Recognition of an eL8/eL30/eS12/Gadd45 domain protein by a helical minibinder

A protein surface that mixes hydrocarbon, aromatic rings and charges poses a double problem: a partner must shield the nonpolar groups from water without stranding the polar ones. Such was the largely helical site on the target, a ribosomal protein eL8/eL30/eS12/Gadd45 domain-containing protein from Pseudocrenilabrinae.

Target sequence: MTTDLSPTTSSSSLESSSTQKKMETISQTLEHVLVTAHHQNCLTVGVYESAKFLNEYPDGAVLCVLALDEEDEDDAALQIHFKLLQAFCYDNYLDILRVTGMRRLAQLLEETSNRSESRDLHCILVTILQCEALQQVARFCEESRHRYECLPHLELQDR

Starting minibinder, 89 residues: MSSSSKRYSEILFELFKRLLKRKPTDDEPQLEVTAPVFKEVVELLEKLKEEEEDDDDEDDEEVKWIKKLGESVQDRVEEIVKELKRRRR

The predicted pose of the binder on its target:
């Protein structure tokens, strides 16, 4: 809606705007998945907690979300964690996404507003969940793999 | 931040051991996707090892974990490369 206020119209801009709206829609769908799973106690939150869960239940998750904002890109240890989780997901056919927007992510999980007990939000597993929003995210992951985008990136917009 | 990552070294190693013990599947695209990821891990581990060795008296136990993980990842990369060559004959 807001991106349509551009003062000049071009065919290239129109295609870029359509792609951005599709990505925004998938991002909002992912937000719905995370909120729903959170309320149903179907999330495992934290890099350590997620790695521990996957070691015990390698088939127990249906989606892996890696959250990494720009300031985290220089942390070599965090990057090693991400790469190993990424490889695990590829080997076990676990859908995986990268997201940015850590503030929005914390807001969605509502229980992380207490900064003194802030959880590690860099990895979130969705475990057993059945909803249409998850199916839409899963289709997006599959379509991304067909385009050879094996780690698609979504931005969670502040609202 | 680096301290938080050092606490997770054992869990990370166990996750990686599980990956090492999985027999490569018949899916050739899977190996082509994971091999570059493991090569990046080797590079990151070497960078982390250099940083730990420059930090004065940092305990060598973490350096041992980093080195051990790096050797295991490199072995896996070599296995994947050999398997990919075998499949292309």
């Amino acid at each position: 809606m807001t991106t349509d206020l551009s003062p000049t119209t071009s065919s290239s801009s129109l295609e870029s705007s359509s792609t951005q709206k599709k990505m925004e829609t998938i991002s909002q769908t992912l937000e719905h998945v995370l909120v729903t799973a959170h309320h149903q106690n179907c999330l495992t939150v934290g890099v350590y907690e997620s790695a521990k869960f996957l070691n015990e239940y390698p088939d127990g998750a249906v989606l892996c979300v890696l959250a990494l904002d720009e300031e985290d890109e220089d942390d070599a240890a965090l990057q090693i964690h991400f790469k190993l989780l990424q490889a695990f997901c590829y080997d076990n056919y676990l859908d995986i996404l990268r997201v940015t927007g850590m503030r929005r992510l914390a807001q969605l999980l509502e229980e992380t507003s207490n900064r003194s007990e802030s959880r590690d939000l860099h990895c979130i597993l969705v475990t057993i969940l059945q909803c249409e929003a998850l199916q839409q995210v899963a289709r997006f992951c599959e379509e991304s793999r067909h385009r050879y985008e094996c780690l698609p990136h979504l931005e969670l917009q502040d609202r | 931040m680096s301290s938080s990552s050092k606490r997770y070294s054992e869990i990370l190693f166990e996750l990686f051991k599980r990956l090492l013990k999985r027999k490569p599947t018949d899916d050739e695209p899977q190996l082509e996707v994971t091999a570059p990821v493991f090569k990046e891990v080797v590079e990151l581990l070497e960078k982390l090892k250099e940083e730990e060795e420059d930090d004065d008296d940092e305990d060598d136990e973490e350096v041992k974990w980093i080195k051990k993980l790096g050797e295991s990842v490199q072995d896996r990369v070599e296995e994947i490369v050999k398997e990919l060559k075998r499949r292309r004959r």

All structures and changes in binding were computed, and none was confirmed by measurement.

Initially, binder helix 1 lay against target Y48, A51, N55, H81, L84 and F88, while helix 2 ran from target Y93 and Y90 past K83 to I80. A script chose the mutations, and each candidate was compared with its parent, the working design, meaning the best so far.

1. In S5W/R18K, both on helix 1, the original S5 had no steady target contact, and R18 rested on target N55 and P58. Binding was evaluated for the pair, which was predicted to hurt it. No reliable bound arrangement emerged, so contacts could not explain the loss or assign it to either mutation. The starting design was retained.

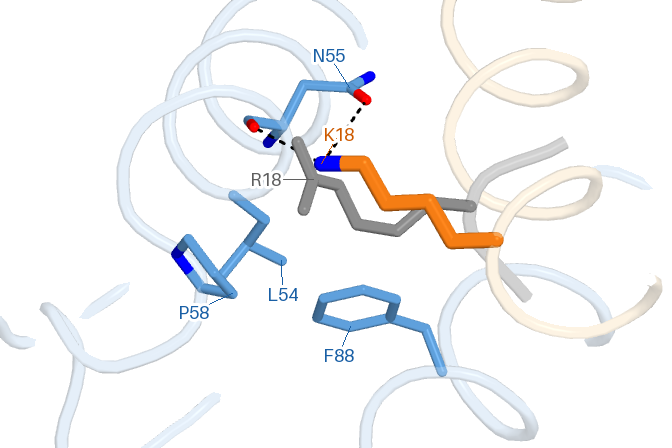
R18K is shown with the old side chain gray, the new one orange, and target L54, N55, P58 and F88 blue. Throughout, dashed lines are the polar contacts of just the one model drawn; some don't hold up in repeat predictions, and the text doesn't count them.

2. Q30R/V37I altered helix 2, where Q30 touched target Y90 and Y93 and hydrogen-bonded to Y93 and the D91 backbone, and V37 met target K83. Set against the working design, the candidate was far superior in predicted binding and replaced it. R30 lay on both tyrosines and hydrogen-bonded to the Y90 backbone, despite the nearby positive charge of target R145. I37 reached target Q86 as well as K83, which binder L44 now also touched. Fuller packing may have helped, but neither mutation was tested alone.

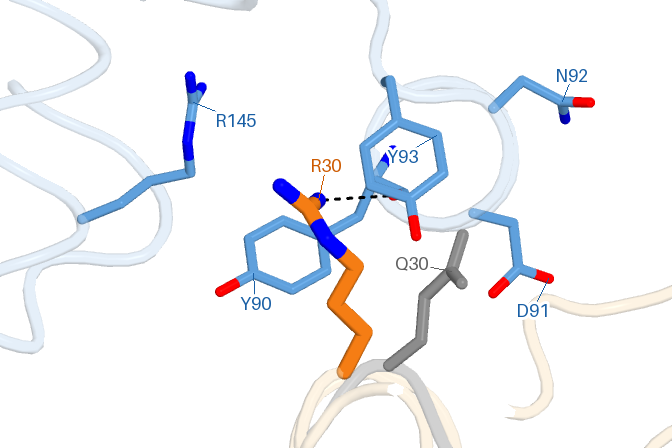
Q30R is shown with target Y90, D91, Y93 and R145.

3. P24Y/V41A changed a loop proline that grazed target D91 and a helix 2 valine seated on target K83 and L84. This variant was modelled as a much weaker binder and was discarded. It had no dependable placement on the target; alanine may have left a cavity, though losing proline could also have loosened the loop.

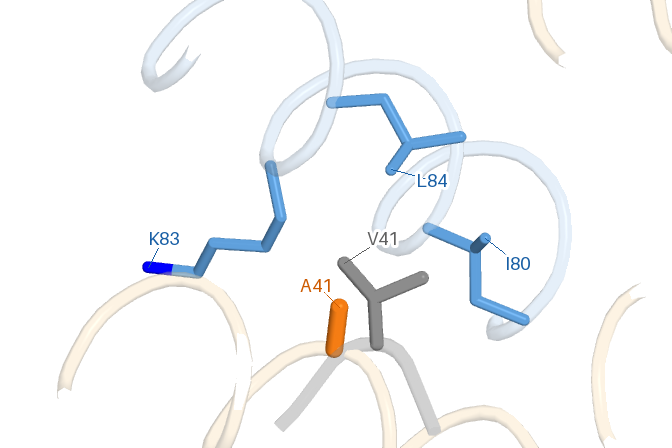
V41A is shown with target I80, K83 and L84.

4. E83K reversed a charge on binder helix 3, at a position without steady target contact. The computed verdict was beneficial, and the mutation joined the working design. The lysine made no steady contact either, but the binder's T25 backbone and D27 gained hydrogen bonds to target D91 and Y93, respectively, while binder Y8 left target Y48. The effect was presumably indirect, perhaps electrostatic.

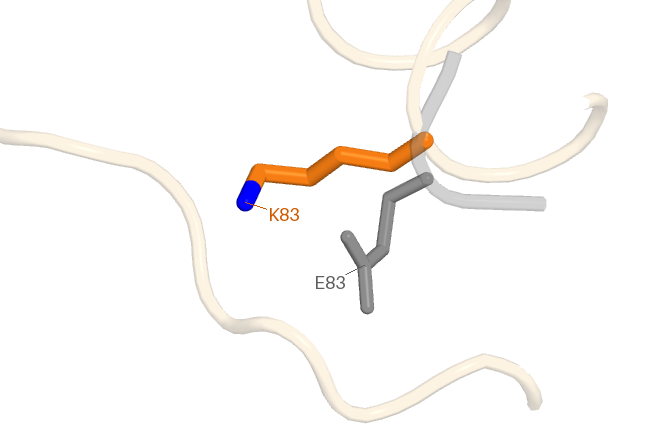
Binder mutation E83K is shown, with no target residue close enough to draw.

5. L44I rearranged the branching of a helix 2 side chain lying against target Q79, I80 and K83. Applied to this binder, it was predicted to be neutral and was not kept. I44 held target I80 and K83 but not Q79, and binder Y8 regained target Y48. Either isomer apparently covered this patch adequately.

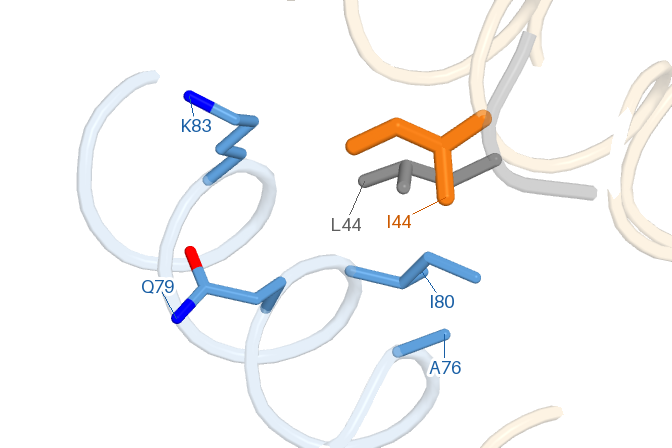
L44I is shown with target A76, Q79, I80 and K83.

6. T34I/R76T replaced a helix 2 threonine touching target A87 and Y90 and a helix 3 arginine salt-bridged to target D91. Modelled binding dropped sharply, and the pair was rejected. I34 met target Y90 and D91, the salt bridge vanished, and the binder shifted, taking its L12 and L15 off target Y48. Giving a carboxylate a hydrocarbon neighbour while removing its counter-charge was plausibly costly.

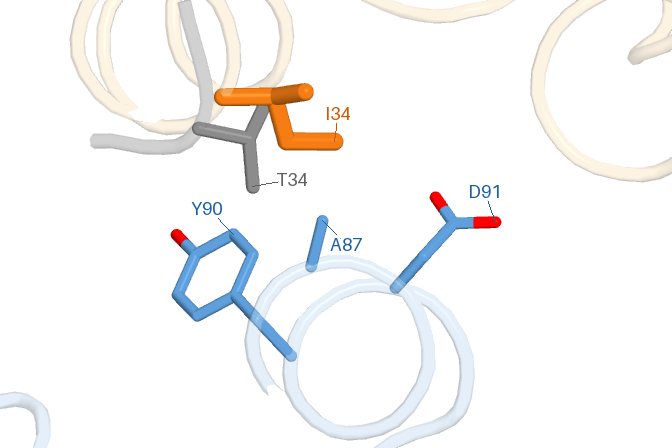
T34I is shown with target A87, Y90 and D91.

7. I66V shortened a helix 3 residue that had no steady target contact. On evaluation, it neither helped nor hurt predicted binding and was not adopted. Valine likewise stayed out of the interface, which probably explained the indifference.

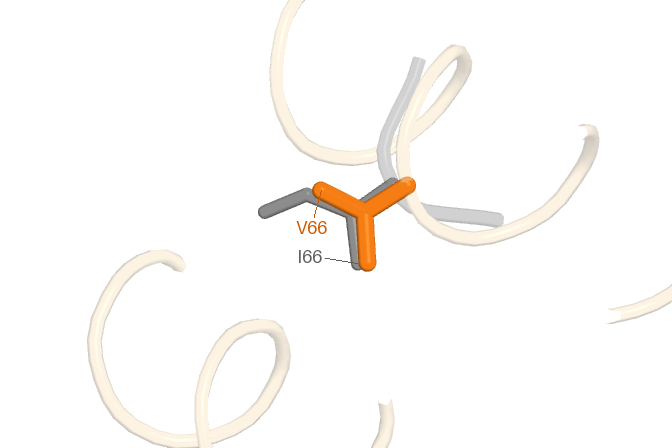
I66V is shown, with no target residue within drawing range.

8. P29V exchanged a helix 2 proline that also lacked a persistent target partner. Its computed binding was indistinguishable from that of the working design, which stood. Valine gained no contact, and the proline ring seemed dispensable here.

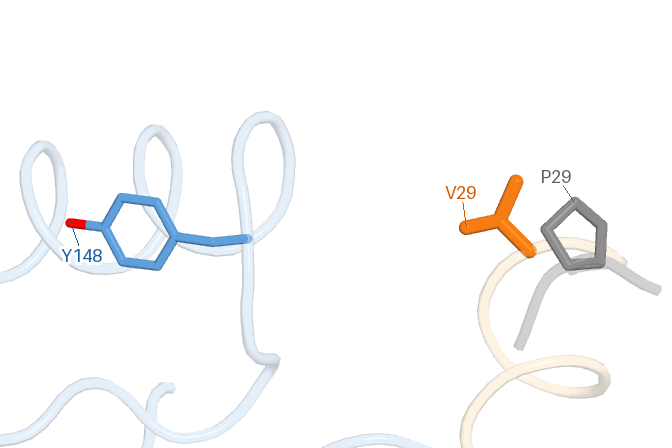
P29V is shown with target Y148.

9. V33F/T34I enlarged neighbours on helix 2, where V33 touched target Y90 and C150, and T34 touched target A87 and Y90. The variant was predicted to be a far weaker binder and was dropped. F33 kept the valine's partners, but I34 traded both of the threonine's for target D91. The binder shifted, again parting its L12 and L15 from target Y48. The recurrence cast suspicion on T34I, although the bulky ring could have contributed.

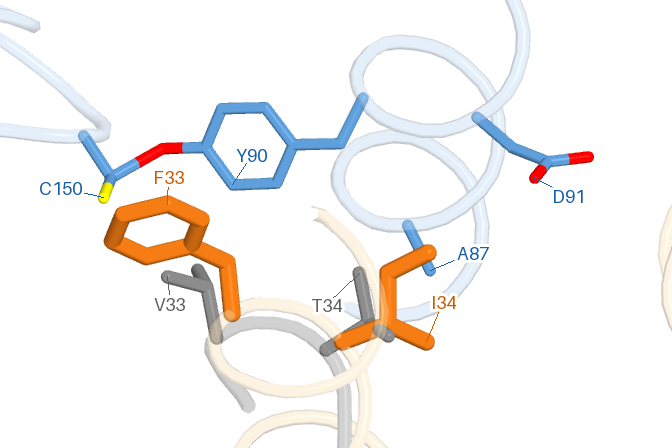
V33F and T34I are shown with target A87, Y90, D91 and C150.

10. E43S/I80M altered binder helices 2 and 3, where neither original residue steadily touched the target. The predicted verdict was detrimental, and neither mutation was kept. S43 remained unengaged, M80 brushed target D91, and binder T34 gained contact with that aspartate. These small changes did not clearly explain the loss.

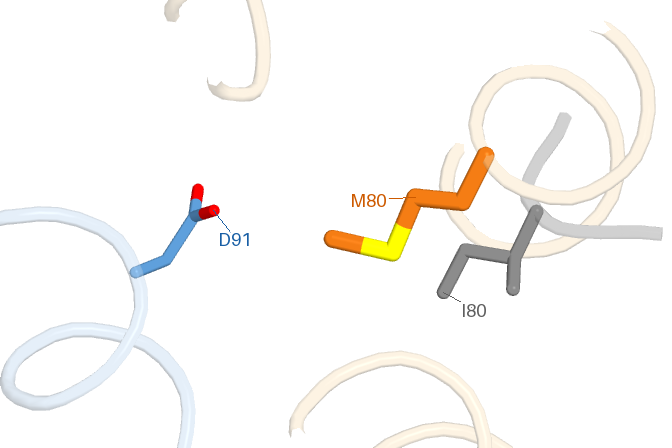
Binder mutation I80M is shown with target D91.

11. T34I/V41A combined two helix 2 mutations, at the threonine on target A87 and Y90 and the valine on target K83 and L84. Applied together, they were predicted to be strongly detrimental and were set aside. No trustworthy complex was obtained, leaving their separate contributions unresolved.

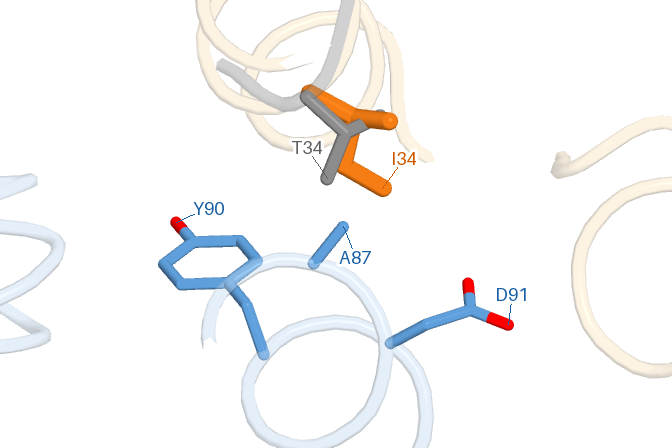
T34I is shown beside target A87, Y90 and D91.

12. V41A alone trimmed the valine that lay against target K83 and L84. Binding fell steeply in the model, so valine stayed. Again the binder found no convincing position. This mutation thus sufficed for a large predicted loss, probably because a methyl group could not fill the space beside the target's leucine and the hydrocarbon stem of its lysine.

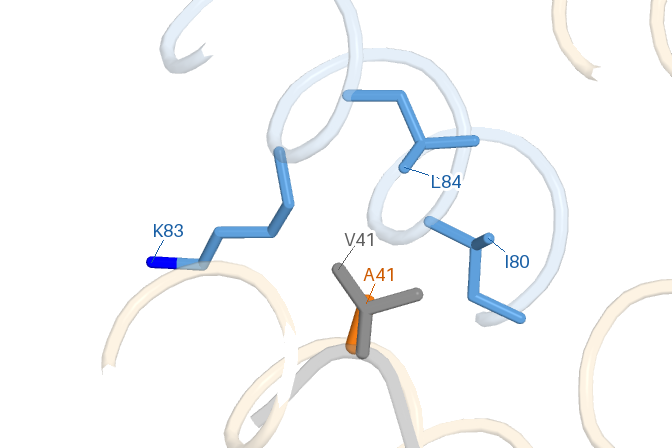
V41A is shown beside target I80, K83 and L84.

13. T34I/D54E changed the threonine contacting target A87 and Y90, along with a helix 2 aspartate that had no steady target partner. Evaluation indicated that the pair greatly hurt predicted binding, and it was rejected. I34 retained only target Y90, E54 remained unengaged, and the binder shifted, its L12 losing target V47 and Y48. Because D54E was conservative and outside the interface, T34I was the likelier cause. Isoleucine had lost target A87 in every interpretable complex, suggesting that it was too large for the threonine's seat.

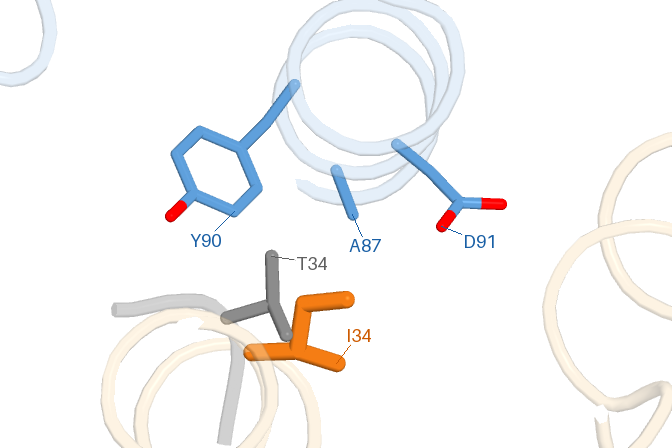
T34I is shown near target A87, Y90 and D91.

14. F38L/I80M replaced a helix 2 ring resting on target L84 and A87, and the binder's noncontacting I80. Against the working design, predicted binding was inferior, and the pair was discarded. L38 kept only target A87, M80 skimmed target D91, and the hydrogen bonds from binder T25 and D27 disappeared. Poorer coverage of target L84 may have mattered, but I80M had also accompanied the loss in candidate 10.

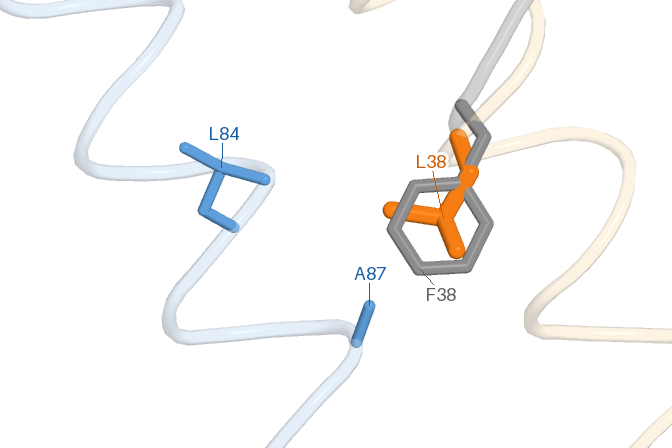
F38L is shown with target L84 and A87.

15. R18Q removed a charge from helix 1, where the arginine by now only grazed target N55. The variant was modelled as an equally effective binder and was not carried forward. Glutamine touched N55 just as lightly, while the binder's L19 backbone gained a hydrogen bond to it. This peripheral position apparently did not need a charge.

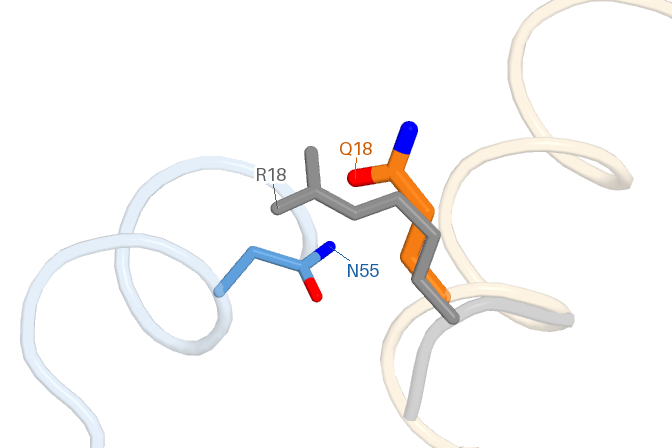
R18Q is shown with target N55.

16. V41L lengthened the helix 2 side chain seated on target K83 and L84. The computed verdict was strongly detrimental, and valine was retained. L41 touched target I80 and L84 but not K83, and binder F38 lost its contact with L84. Taken with V41A, this suggested a closely fitted space, underfilled by alanine and crowded by leucine.

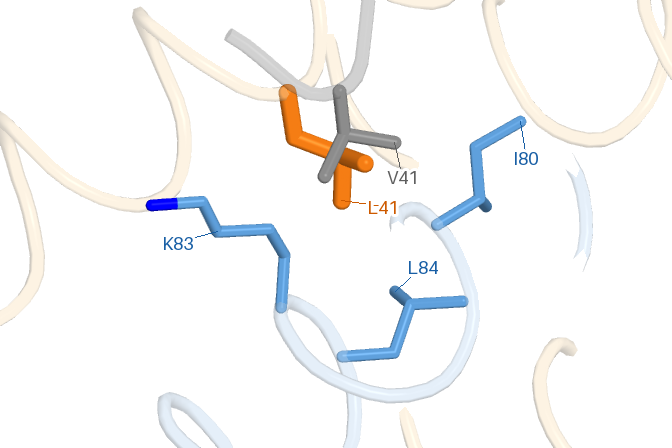
V41L is shown with target I80, K83 and L84.

17. F16V removed a helix 1 ring that spanned target V47, A51, H81, L84 and L85. In this binder, it was predicted to be highly detrimental and was rejected. Valine reached only L84, and the binder shifted, its L12 and L15 leaving target Y48. New contacts from binder Y8 and I11 evidently did not compensate. The ring probably anchored helix 1 by bridging two helical stretches of the target.

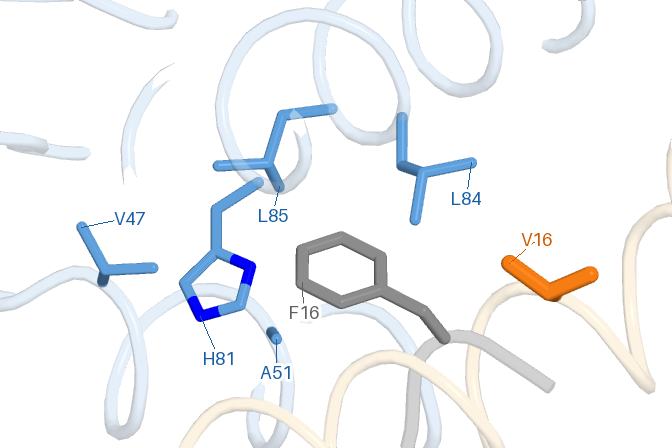
F16V is shown with target V47, A51, H81, L84 and L85.

18. R30L replaced the helix 2 arginine that lay against and hydrogen-bonded to target Y90 and Y93, near target R145. Modelled binding held steady, and arginine stayed. Leucine kept only the packing against Y93, while binder I37 gained target Y90 and lost A87. Relief of charge repulsion may have offset the lost hydrogen bonds. Arginine thus appeared inessential, hinting, without proof, that V37I had mattered in candidate 2.

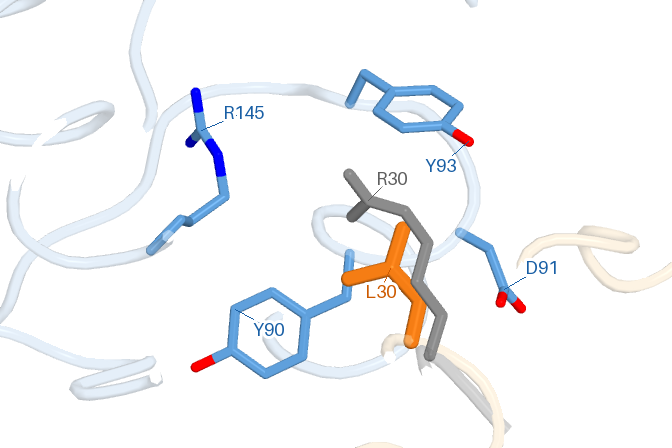
R30L is shown with target Y90, D91, Y93 and R145.

The best design overall carried Q30R/V37I/E83K and was predicted to bind far better than the start, with a confidently modelled interface.

Final sequence: MSSSSKRYSEILFELFKRLLKRKPTDDEPRLEVTAPIFKEVVELLEKLKEEEEDDDDEDDEEVKWIKKLGESVQDRVEEIVKKLKRRRR

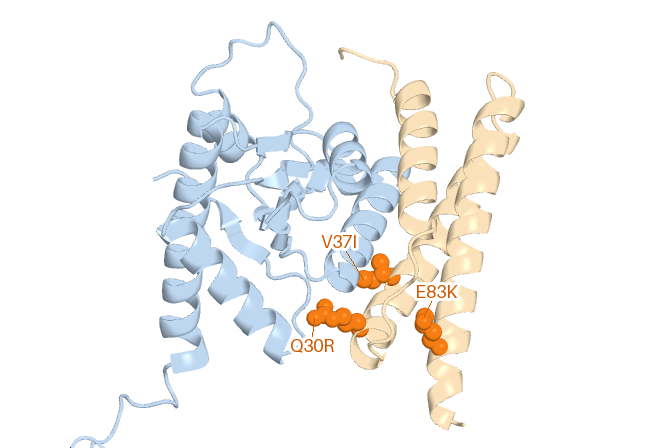
The final complex is shown with the target pale blue, the binder pale orange, and side chains that differ from the start as orange spheres.

For this target, the predictions favoured a closely fitted nonpolar core around target L84: a large aromatic side chain at binder position 16, valine at 41 and, less certainly, phenylalanine at 38. Binder L12, L15 and L19 extended the interface along helix 1, as did isoleucine at 37 and either leucine or isoleucine at 44 along helix 2. At the polar edge, the favoured design placed a small threonine at 34, met target D91 and Y93 with loop hydrogen bonds, and paired D91 with binder R76, although these features were not tested singly. Binder position 30 accepted arginine or leucine, and position 83 favoured lysine over glutamate without direct contact. The predictions argued against shrinking binder F16, resizing V41 in either direction and, on evidence from paired mutations only, introducing isoleucine at 34 or methionine at 80.